A binder for this site on an ORC1/DEAH AAA+ ATPase domain-containing protein from Actinomycetes faces a mixed chemical problem. Aromatic side chains lie among acidic and basic ones, across helices, strands and loops, and covering a polar group costs energy unless it finds a new partner. Our binder is a nanobody (VHH). Every structure and binding effect described here is a computational prediction, not a laboratory measurement.

Target sequence: MTRGPITPTEAADDEGADHYLNLPGAHVVATDALLAVRDNLADVIEAKAMMCVHGDAGLGKTLSVNTSLREQPAGSVCRVQFRARPTPRDIRHTLFEALAIGGDPPRKPIEFDRVLKDVLAERFRVLVCDEAQWMSRECFEYWRHLWDDRFTDMAIVFVGGGDCYEVLRREPMLSSRVYVWQEFRRMPRAQVLRVIPAYHRIWANTDPELIAFADKSAGHGNFRSWAKITAHAARTLDKIGRDTVDGDVLGYVFSKLSGRSS

Starting nanobody: EVQLVESGGGLVQAGGSLRLSCAASGFTFSTYPMTWYRQAPGKEREWVAAIFSTGITRYADSVKGRFTISRDNSKNTVYLQMNSLKPEDTAVYYCNVLVLQDGGSSENYWGQGTQVTVSS

A model of the two together, with the target as the first chain:
Amino acid sequence: MTRGPITPTEAADDEGADHYLNLPGAHVVATDALLAVRDNLADVIEAKAMMCVHGDAGLGKTLSVNTSLREQPAGSVCRVQFRARPTPRDIRHTLFEALAIGGDPPRKPIEFDRVLKDVLAERFRVLVCDEAQWMSRECFEYWRHLWDDRFTDMAIVFVGGGDCYEVLRREPMLSSRVYVWQEFRRMPRAQVLRVIPAYHRIWANTDPELIAFADKSAGHGNFRSWAKITAHAARTLDKIGRDTVDGDVLGYVFSKLSGRSS
Amino acid sequence: EVQLVESGGGLVQAGGSLRLSCAASGFTFSTYPMTWYRQAPGKEREWVAAIFSTGITRYADSVKGRFTISRDNSKNTVYLQMNSLKPEDTAVYYCNVLVLQDGGSSENYWGQGTQVTVSS
Repeated sequence: MTRGPITPTEAADDEGADHYLNLPGAHVVATDALLAVRDNLADVIEAKAMMCVHGDAGLGKTLSVNTSLREQPAGSVCRVQFRARPTPRDIRHTLFEALAIGGDPPRKPIEFDRVLKDVLAERFRVLVCDEAQWMSRECFEYWRHLWDDRFTDMAIVFVGGGDCYEVLRREPMLSSRVYVWQEFRRMPRAQVLRVIPAYHRIWANTDPELIAFADKSAGHGNFRSWAKITAHAARTLDKIGRDTVDGDVLGYVFSKLSGRSS
Repeated sequence: EVQLVESGGGLVQAGGSLRLSCAASGFTFSTYPMTWYRQAPGKEREWVAAIFSTGITRYADSVKGRFTISRDNSKNTVYLQMNSLKPEDTAVYYCNVLVLQDGGSSENYWGQGTQVTVSS
């Protein structure tokens, strides 16, 4: 018995792999990176190709990919991830489970590959391999092996840190198959000032110079960092019965975060 | 500077054939997948075919079995052989490449396009 396929929705049964806090009142916002992922994924899906989404932790890679794939047909997105240092055997077993293949996994690798390839040939899927920085070259070669098959029908999206990019980029046989590369970077100041007021209502009427200061001091254009600042600020505002971050509230939040009195 | 120049379009009767070419420059052609798109009047641009540097090819269902994409790395040229043409193949055909930039992101480059008109 296998567990059901990974759904295309952003399922948070156990918080998921997203590094953002699940904060009441937070919204998914159209960052430049999200819009680029959406457009690039459309191209990758059309070409049934490979994509590499890479960058430091907390920049919104996983959220952006998942958000962009919500419009795909039900059951057409298969999402997998690995905790640490998987082997090609681990890839086979994870795919067997994620594709909801019935029965026991084949013992012999040749038979296992045949079963996986047959299932992957039945209909088009987008395979999302999250936390790809943990995979070795041999694991990426196994994904390439499945993708190169004459009959399999899929696009593959690798999502991970810089090690993922370096391995794929360094190997000619792998890099030649990556159709689109997208780096996630920290948001520049201008984007922070546009995006943060839309992210959560406590920032909507906040003086832009305070947002810029918070970003320079703690946010650093990183959504994980901003989610943390926002969570602390929202809790403070709730306790004092206010709804907008001002200089006093921000100063208090920073003194709590840094341990300094202000 | 990345440049893509399409040629080979024209007017052809239904059932006929055309061969499109796309001459490429300004990037390491041999390492990048190359793609053909088309756009009919009043419609969105539509993906047609792709060829990877390894020779692996992909086709839209609407053209499978009729169109063949190929490349010649020594000439930095990608081709689209179009057979059994139908009036619904009438479009401007564009060559496309996604070129990896220094920042680790791909950027799209498009040719000017070449018109294919299939009369019934």

Numbering runs sequentially along each chain, not by an antibody scheme. Residues belong to the nanobody unless identified as the target's. Each round is compared with the working design, the best so far, which is initially the starting nanobody.

## Round 1: position 106

Ser106→Pro is flagged for a large predicted affinity loss. In CDR3, Ser106 rests against target Val180 and hydrogen-bonds to the backbone of target Trp181, partly through its own backbone. The variant has no reliable pose. Proline lacks both an amide hydrogen and a hydroxyl, so it probably cannot sustain this pairing.

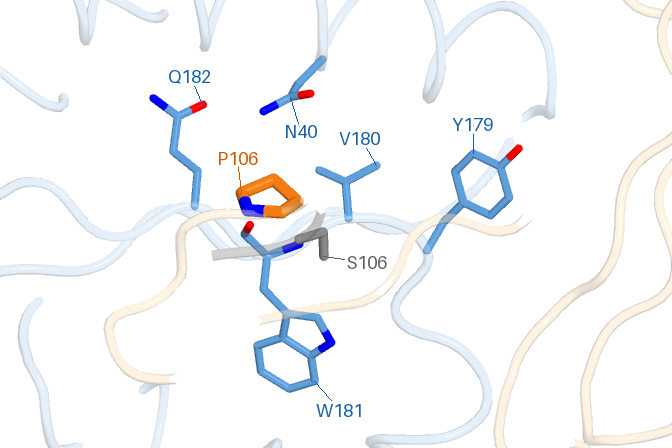
Ser106→Pro overlaid on the earlier pose near target Val180 and Trp181, with the old side chain gray, the new one orange and target residues blue. Only one of the repeated predictions is pictured each time, with dashes for its possible hydrogen bonds; the description keeps to bonds found in a majority of the models.

## Round 2: positions 56 and 105

With Ile56→Thr and Ser105→Val, the predicted binding outlook is strongly negative. Ile56 in CDR2 lies against target Trp147, and Ser105 hydrogen-bonds to the backbone of target Glu183. Threonine offers less nonpolar surface and valine has no hydroxyl, but the variant cannot be placed confidently, and either mutation could be responsible.

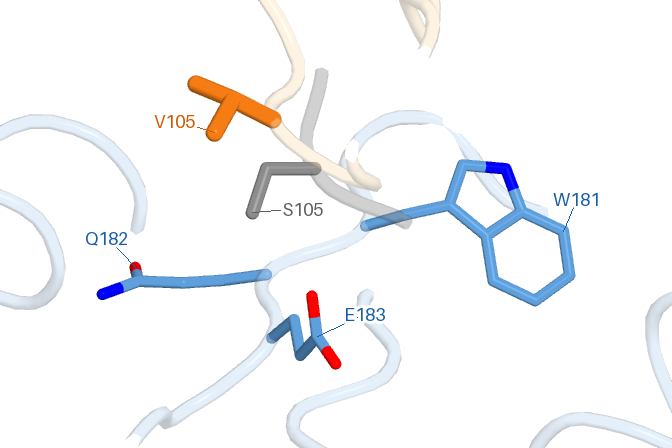
Ser105→Val overlaid on the earlier pose, beside target Trp181, Gln182 and Glu183.

## Round 3: positions 35 and 106

Thr35→Ser with Ser106→Gln is computed to be highly unfavorable for binding. Thr35 in CDR1 hydrogen-bonds to target Tyr179, while Ser106 holds the target's Trp181 backbone. No dependable pose emerges. Glutamine may be too long for serine's close approach, though the change at 35 may also matter.

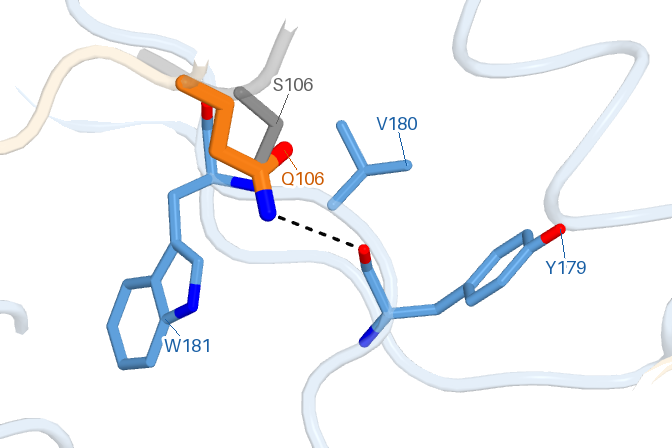
Ser106→Gln with target Tyr179, Val180 and Trp181.

## Round 4: positions 31 and 56

Thr31→Asp with Ile56→Pro is flagged for a predicted affinity gain. Residue 31 in CDR1 stays peripheral, grazing target Ser176 and now Ser175. Pro56 keeps isoleucine's contact with target Trp147, and nearby Thr54 goes from resting against target Arg177 to hydrogen-bonding with it. Proline may help shape CDR2, although neither mutation is tested alone. Both enter the working design.

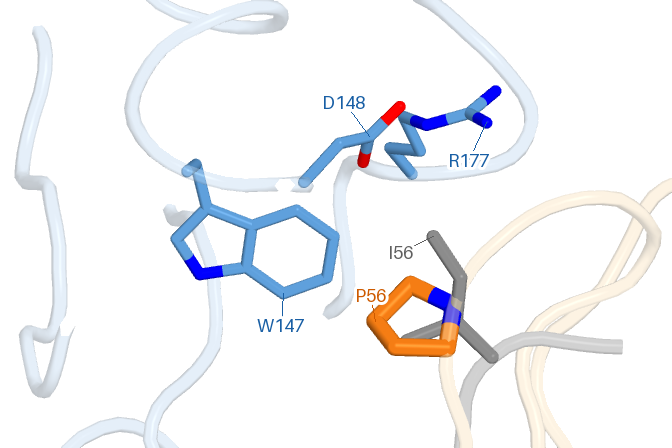
Ile56→Pro with target Trp147, Asp148 and Arg177.

## Round 5: positions 54 and 104

For Thr54→Glu with Gly104→Ala, the modelled outlook is negative. Thr54 touches target Met173 and hydrogen-bonds to target Arg177, whereas glutamate only brushes them. Ala104 retains glycine's backbone hydrogen bond to target His54 and adds contact with target Tyr165. The loosened CDR2 is the likelier cause: an opposite charge near arginine does not guarantee a salt bridge.

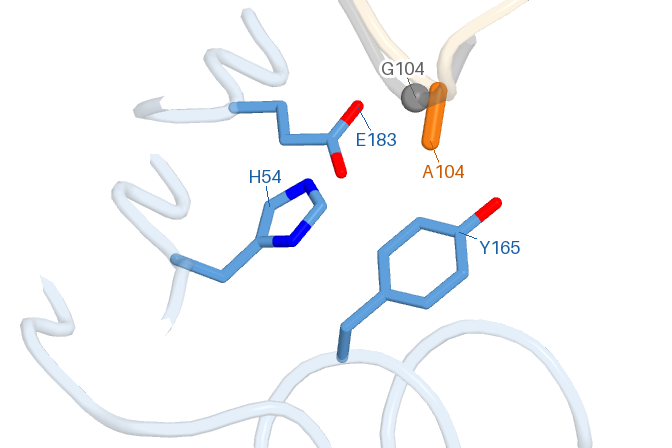
Gly104→Ala with target His54, Tyr165 and Glu183.

## Round 6: positions 98 and 100

The predicted effect of Leu98→Val with Leu100→Tyr is very unfavorable. In CDR3, Leu98 meets target Tyr179, and Leu100 lies against target Arg169 and Trp181. Valine may fall short or tyrosine may crowd its neighbors, but without a trustworthy pose we cannot tell.

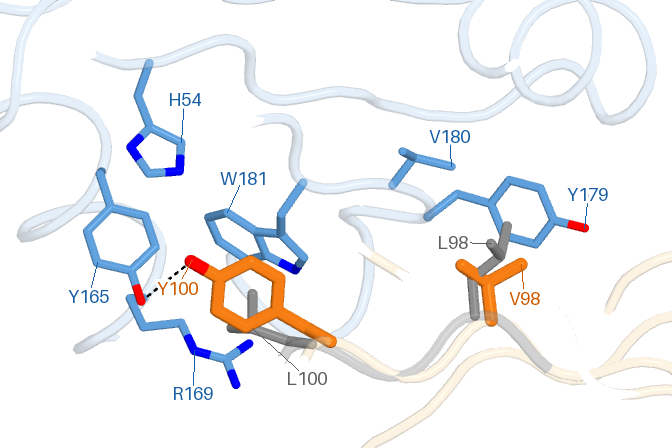
Leu98→Val and Leu100→Tyr with target Arg169, Tyr179, Val180 and Trp181.

## Round 7: position 98

Leu98→Arg earns a flag for a predicted gain in affinity. Arginine preserves leucine's contact with target Tyr179, reaches target Val180 and forms a salt bridge with target Asp43. Thr35 and Tyr37 also gain contacts with that tyrosine. Arginine's long hydrocarbon stem probably does leucine's job while its charged tip reaches the acid. The working design takes Arg98.

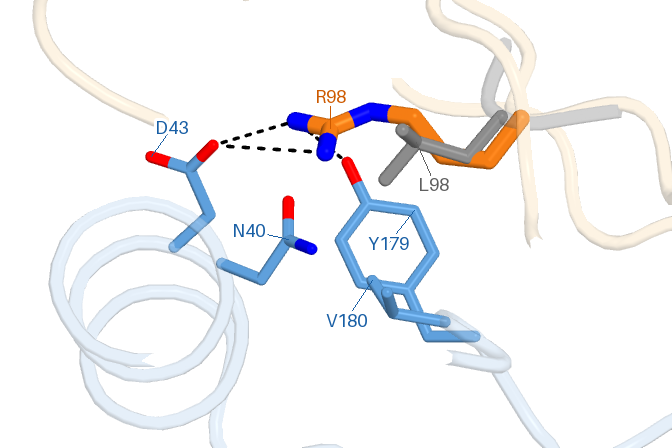
Leu98→Arg with target Asp43, Tyr179 and Val180.

## Round 8: positions 52 and 103

Phe52→Leu with Gly103→Ser has a sharply negative predicted outlook. Phe52 in CDR2 spans target Trp147 and Arg177, but leucine keeps only the tryptophan. Residue 103 skims target Glu183 and Arg185 both before and after. The missing ring is the more visible suspect, although these contacts cannot apportion the loss.

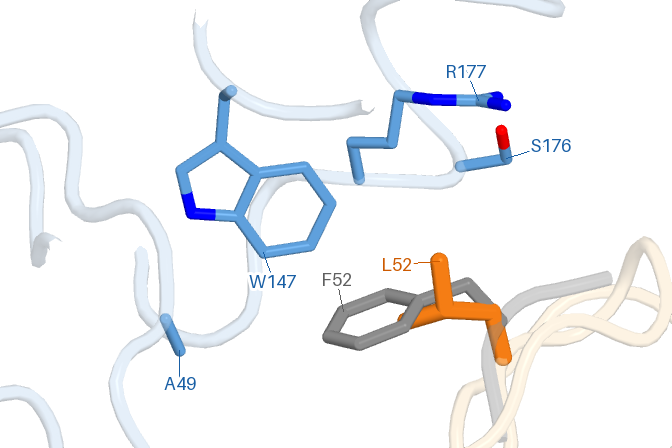
Phe52→Leu with target Ala49, Trp147, Ser176 and Arg177.

## Round 9: positions 54 and 96

Thr54→Ala with Asn96→Leu is computed to favor binding. Ala54 gives up the hydroxyl but hydrogen-bonds to target Arg177 through its backbone and touches target Met173. In CDR3, Leu96 loses asparagine's hydrogen bond to target Tyr179 and finds no lasting partner.

Elsewhere, Phe52 gains target Tyr179 and Arg58 engages target Ala47, while Thr35, Tyr37 and Trp47 each give up some contact. The benefit may come from this resettling and cannot be assigned to either mutation. Both are carried forward.

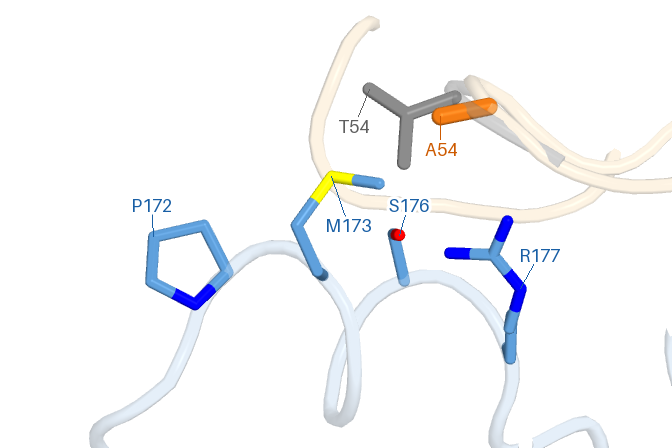
Thr54→Ala with target Met173, Ser176 and Arg177.

## Round 10: position 52

Phe52→Ala is flagged for a steep drop in predicted affinity. The ring contacts target Ala49, Trp147, Arg177 and Tyr179, whereas alanine only grazes target Ser176 and Arg177. Arg58 also loses its hold on target Ala47 and Lys48. This single mutation suggests that the ring both fills space and steadies its neighbors.

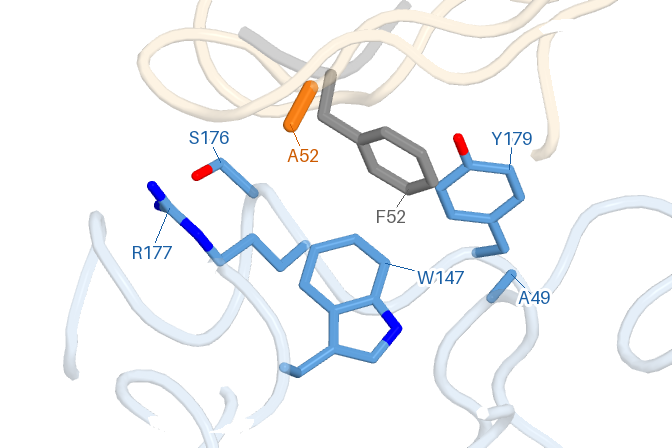
Phe52→Ala with target Ala49, Trp147, Arg177 and Tyr179.

## Round 11: position 105

The modelled binding outlook for Ser105→Asp is neutral. Aspartate keeps the hydrogen bond to the target's Glu183 backbone and adds a salt bridge with target Arg185, but it also sits near Glu183's negative charge. Attraction and repulsion may cancel. The working design keeps serine.

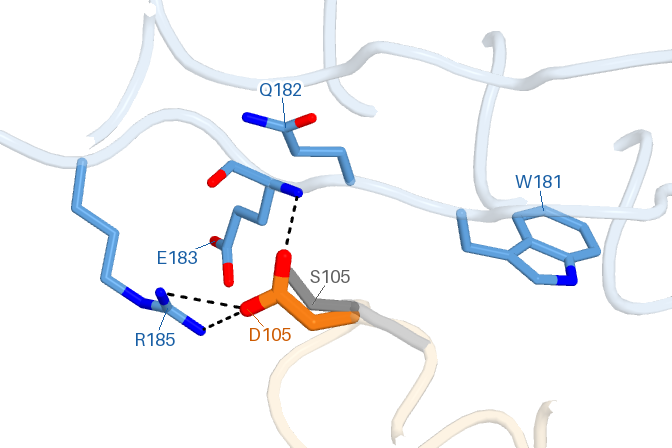
Ser105→Asp with target Glu183 and Arg185.

## Round 12: positions 31 and 33

Asp31→Asn with Pro33→Ile has an unfavorable predicted effect. Residue 31 remains marginal, and Ile33 in CDR1 adds target Arg177 to proline's contact with target Tyr179. However, Phe52 loses that tyrosine and Ala54 loses target Met173. The bulkier isoleucine may displace CDR2, though it is not tested separately.

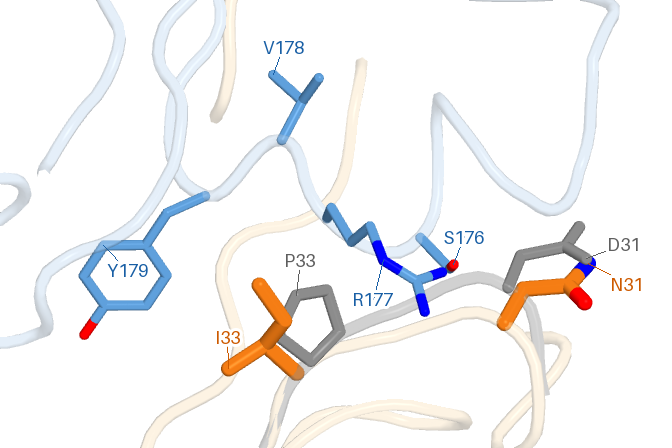
Pro33→Ile and Asp31→Asn with target Ser176, Arg177 and Tyr179.

## Round 13: positions 35 and 52

Thr35→Arg with Phe52→Thr draws a flag for a major predicted affinity loss. Both original residues contact target Tyr179, and the variant yields no credible pose. Removing the ring fits the earlier losses at 52, while arginine may be too large to replace Thr35 and its hydrogen bond.

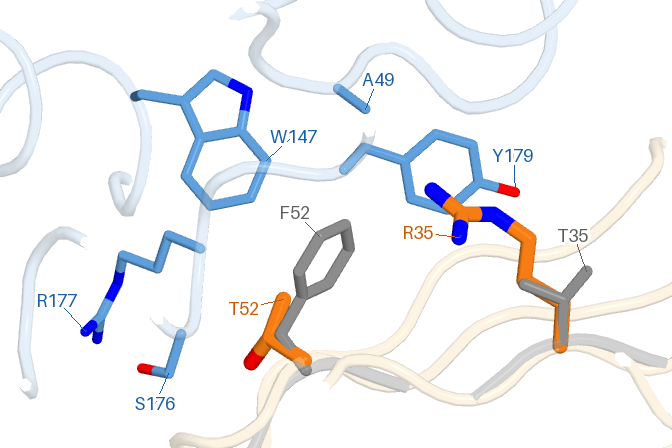
Phe52→Thr and Thr35→Arg overlaid on the earlier pose, near target Trp147, Arg177 and Tyr179.

## Round 14: position 56

For Pro56→Phe, the computed binding outlook is negative. Phenylalanine keeps target Trp147 and adds target Asp148, but Ala54 loses target Met173 and Arg177, and Arg58 loses its hydrogen bond to the target's Lys48 backbone. Extra contact at one position seems to cost the rest of CDR2 its fit.

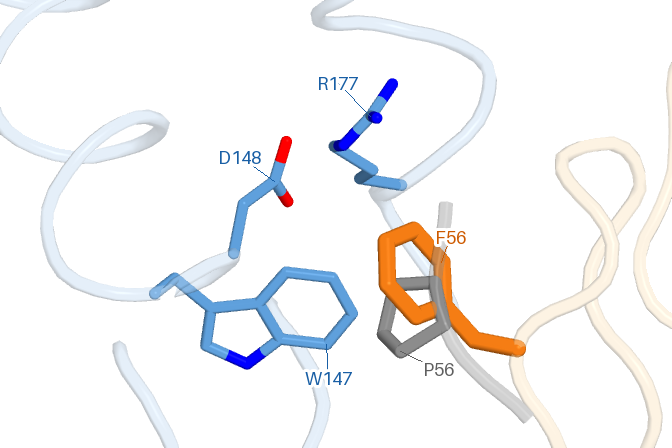
Pro56→Phe with target Trp147, Asp148 and Arg177.

## Round 15: position 52

Phe52→Leu, now alone, is predicted to be unfavorable for binding. Leucine retains target Ala49, Trp147 and Tyr179 but misses Arg177. Ala54's contacts also disappear, despite new ones from Tyr37 and Ser53. Every replacement at 52 with a reliable pose weakens contact with target Arg177, suggesting that a flat aromatic face suits this spot better than an aliphatic group.

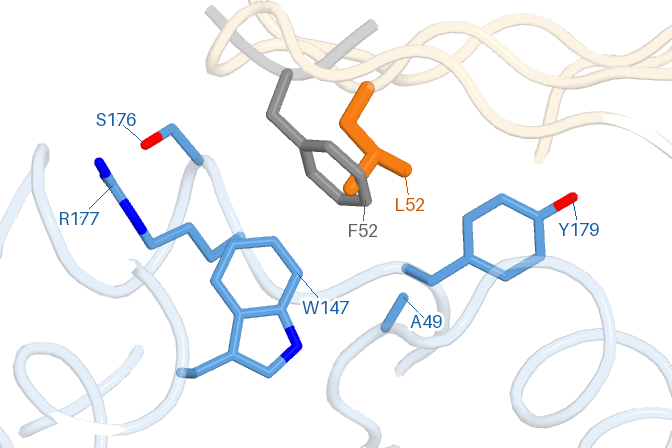
Phe52→Leu with target Ala49, Trp147, Arg177 and Tyr179.

## Round 16: positions 31 and 103

Asp31→Gly with Gly103→Pro is flagged as leaving predicted affinity about the same. Gly31 brushes target Ser175 and Ser176, as aspartate does. Pro103 settles more closely against target Glu183 and Arg185, while Ala54 loses target Met173. These edge positions appear tolerant, unless opposing effects cancel. Neither mutation is kept.

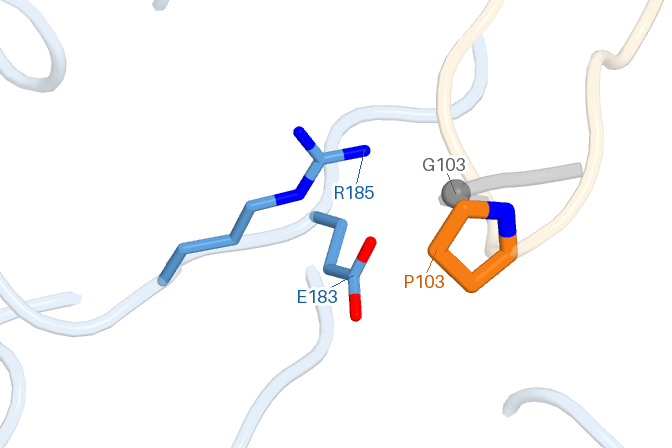
Gly103→Pro with target Glu183 and Arg185.

## Round 17: position 56

Pro56→Leu has a negative outlook for predicted binding. Leucine still touches target Trp147, and Ser53 gains a hydrogen bond to target Ser176. Yet Ala54 again loses its partners, and Arg58 loses its hydrogen bond to the target's Ala47 backbone. Since isoleucine, phenylalanine and leucine all reach the tryptophan, proline's advantage probably lies in its compact shape and constrained backbone.

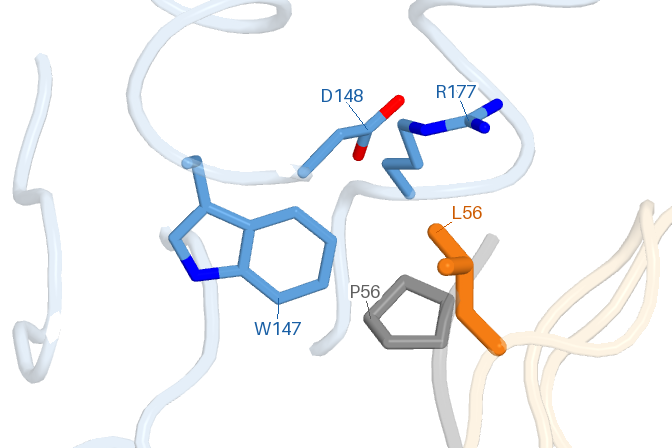
Pro56→Leu with target Trp147, Asp148 and Arg177.

## The final design and the target's preferences

The best design is the one from round 9, carrying Thr31→Asp, Thr54→Ala, Ile56→Pro, Asn96→Leu and Leu98→Arg. It is predicted to bind far better than the starting nanobody, with a confidently modelled interface.

Final sequence: EVQLVESGGGLVQAGGSLRLSCAASGFTFSDYPMTWYRQAPGKEREWVAAIFSAGPTRYADSVKGRFTISRDNSKNTVYLQMNSLKPEDTAVYYCLVRVLQDGGSSENYWGQGTQVTVSS

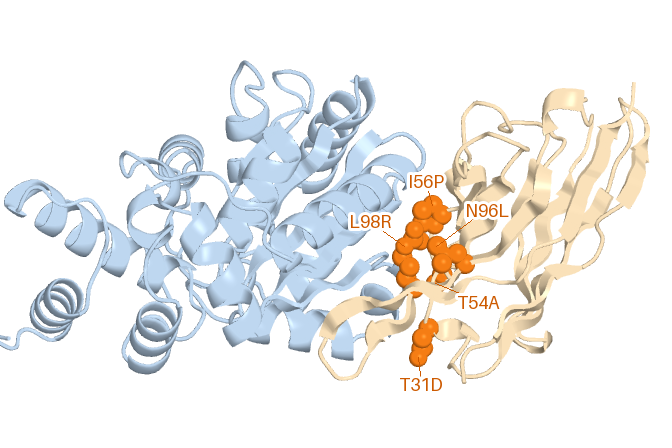
The final complex, with the target pale blue, the nanobody pale orange and side chains that differ from the start as orange spheres.

The predictions favor an aromatic ring at 52, spanning target Ala49, Trp147, Arg177 and Tyr179. Beside it they favor proline at 56 and a small residue at 54 whose backbone can reach target Arg177. At 98 they favor a long, positive side chain that lies along target Tyr179 and pairs with target Asp43. Pro33, Thr35 and framework Trp47 also surround that tyrosine, while Arg58 holds the backbone of target Ala47 and Lys48.

In CDR3, the favored design keeps Leu100 against target Tyr165, Arg169 and Trp181. Gly104, Ser105 and Ser106 hydrogen-bond to target His54, Glu183 and Trp181 respectively, with serine or aspartate serving about equally at 105.

The predictions argue against losing the ring at 52, putting bulkier residues at 56 or placing proline at 106. More tentatively, because they are tested only in pairs, they disfavor glutamate at 54, isoleucine at 33, valine at 105 and the replacements tried at 35 and 100. A new contact appears worthwhile only when the neighboring ones hold up.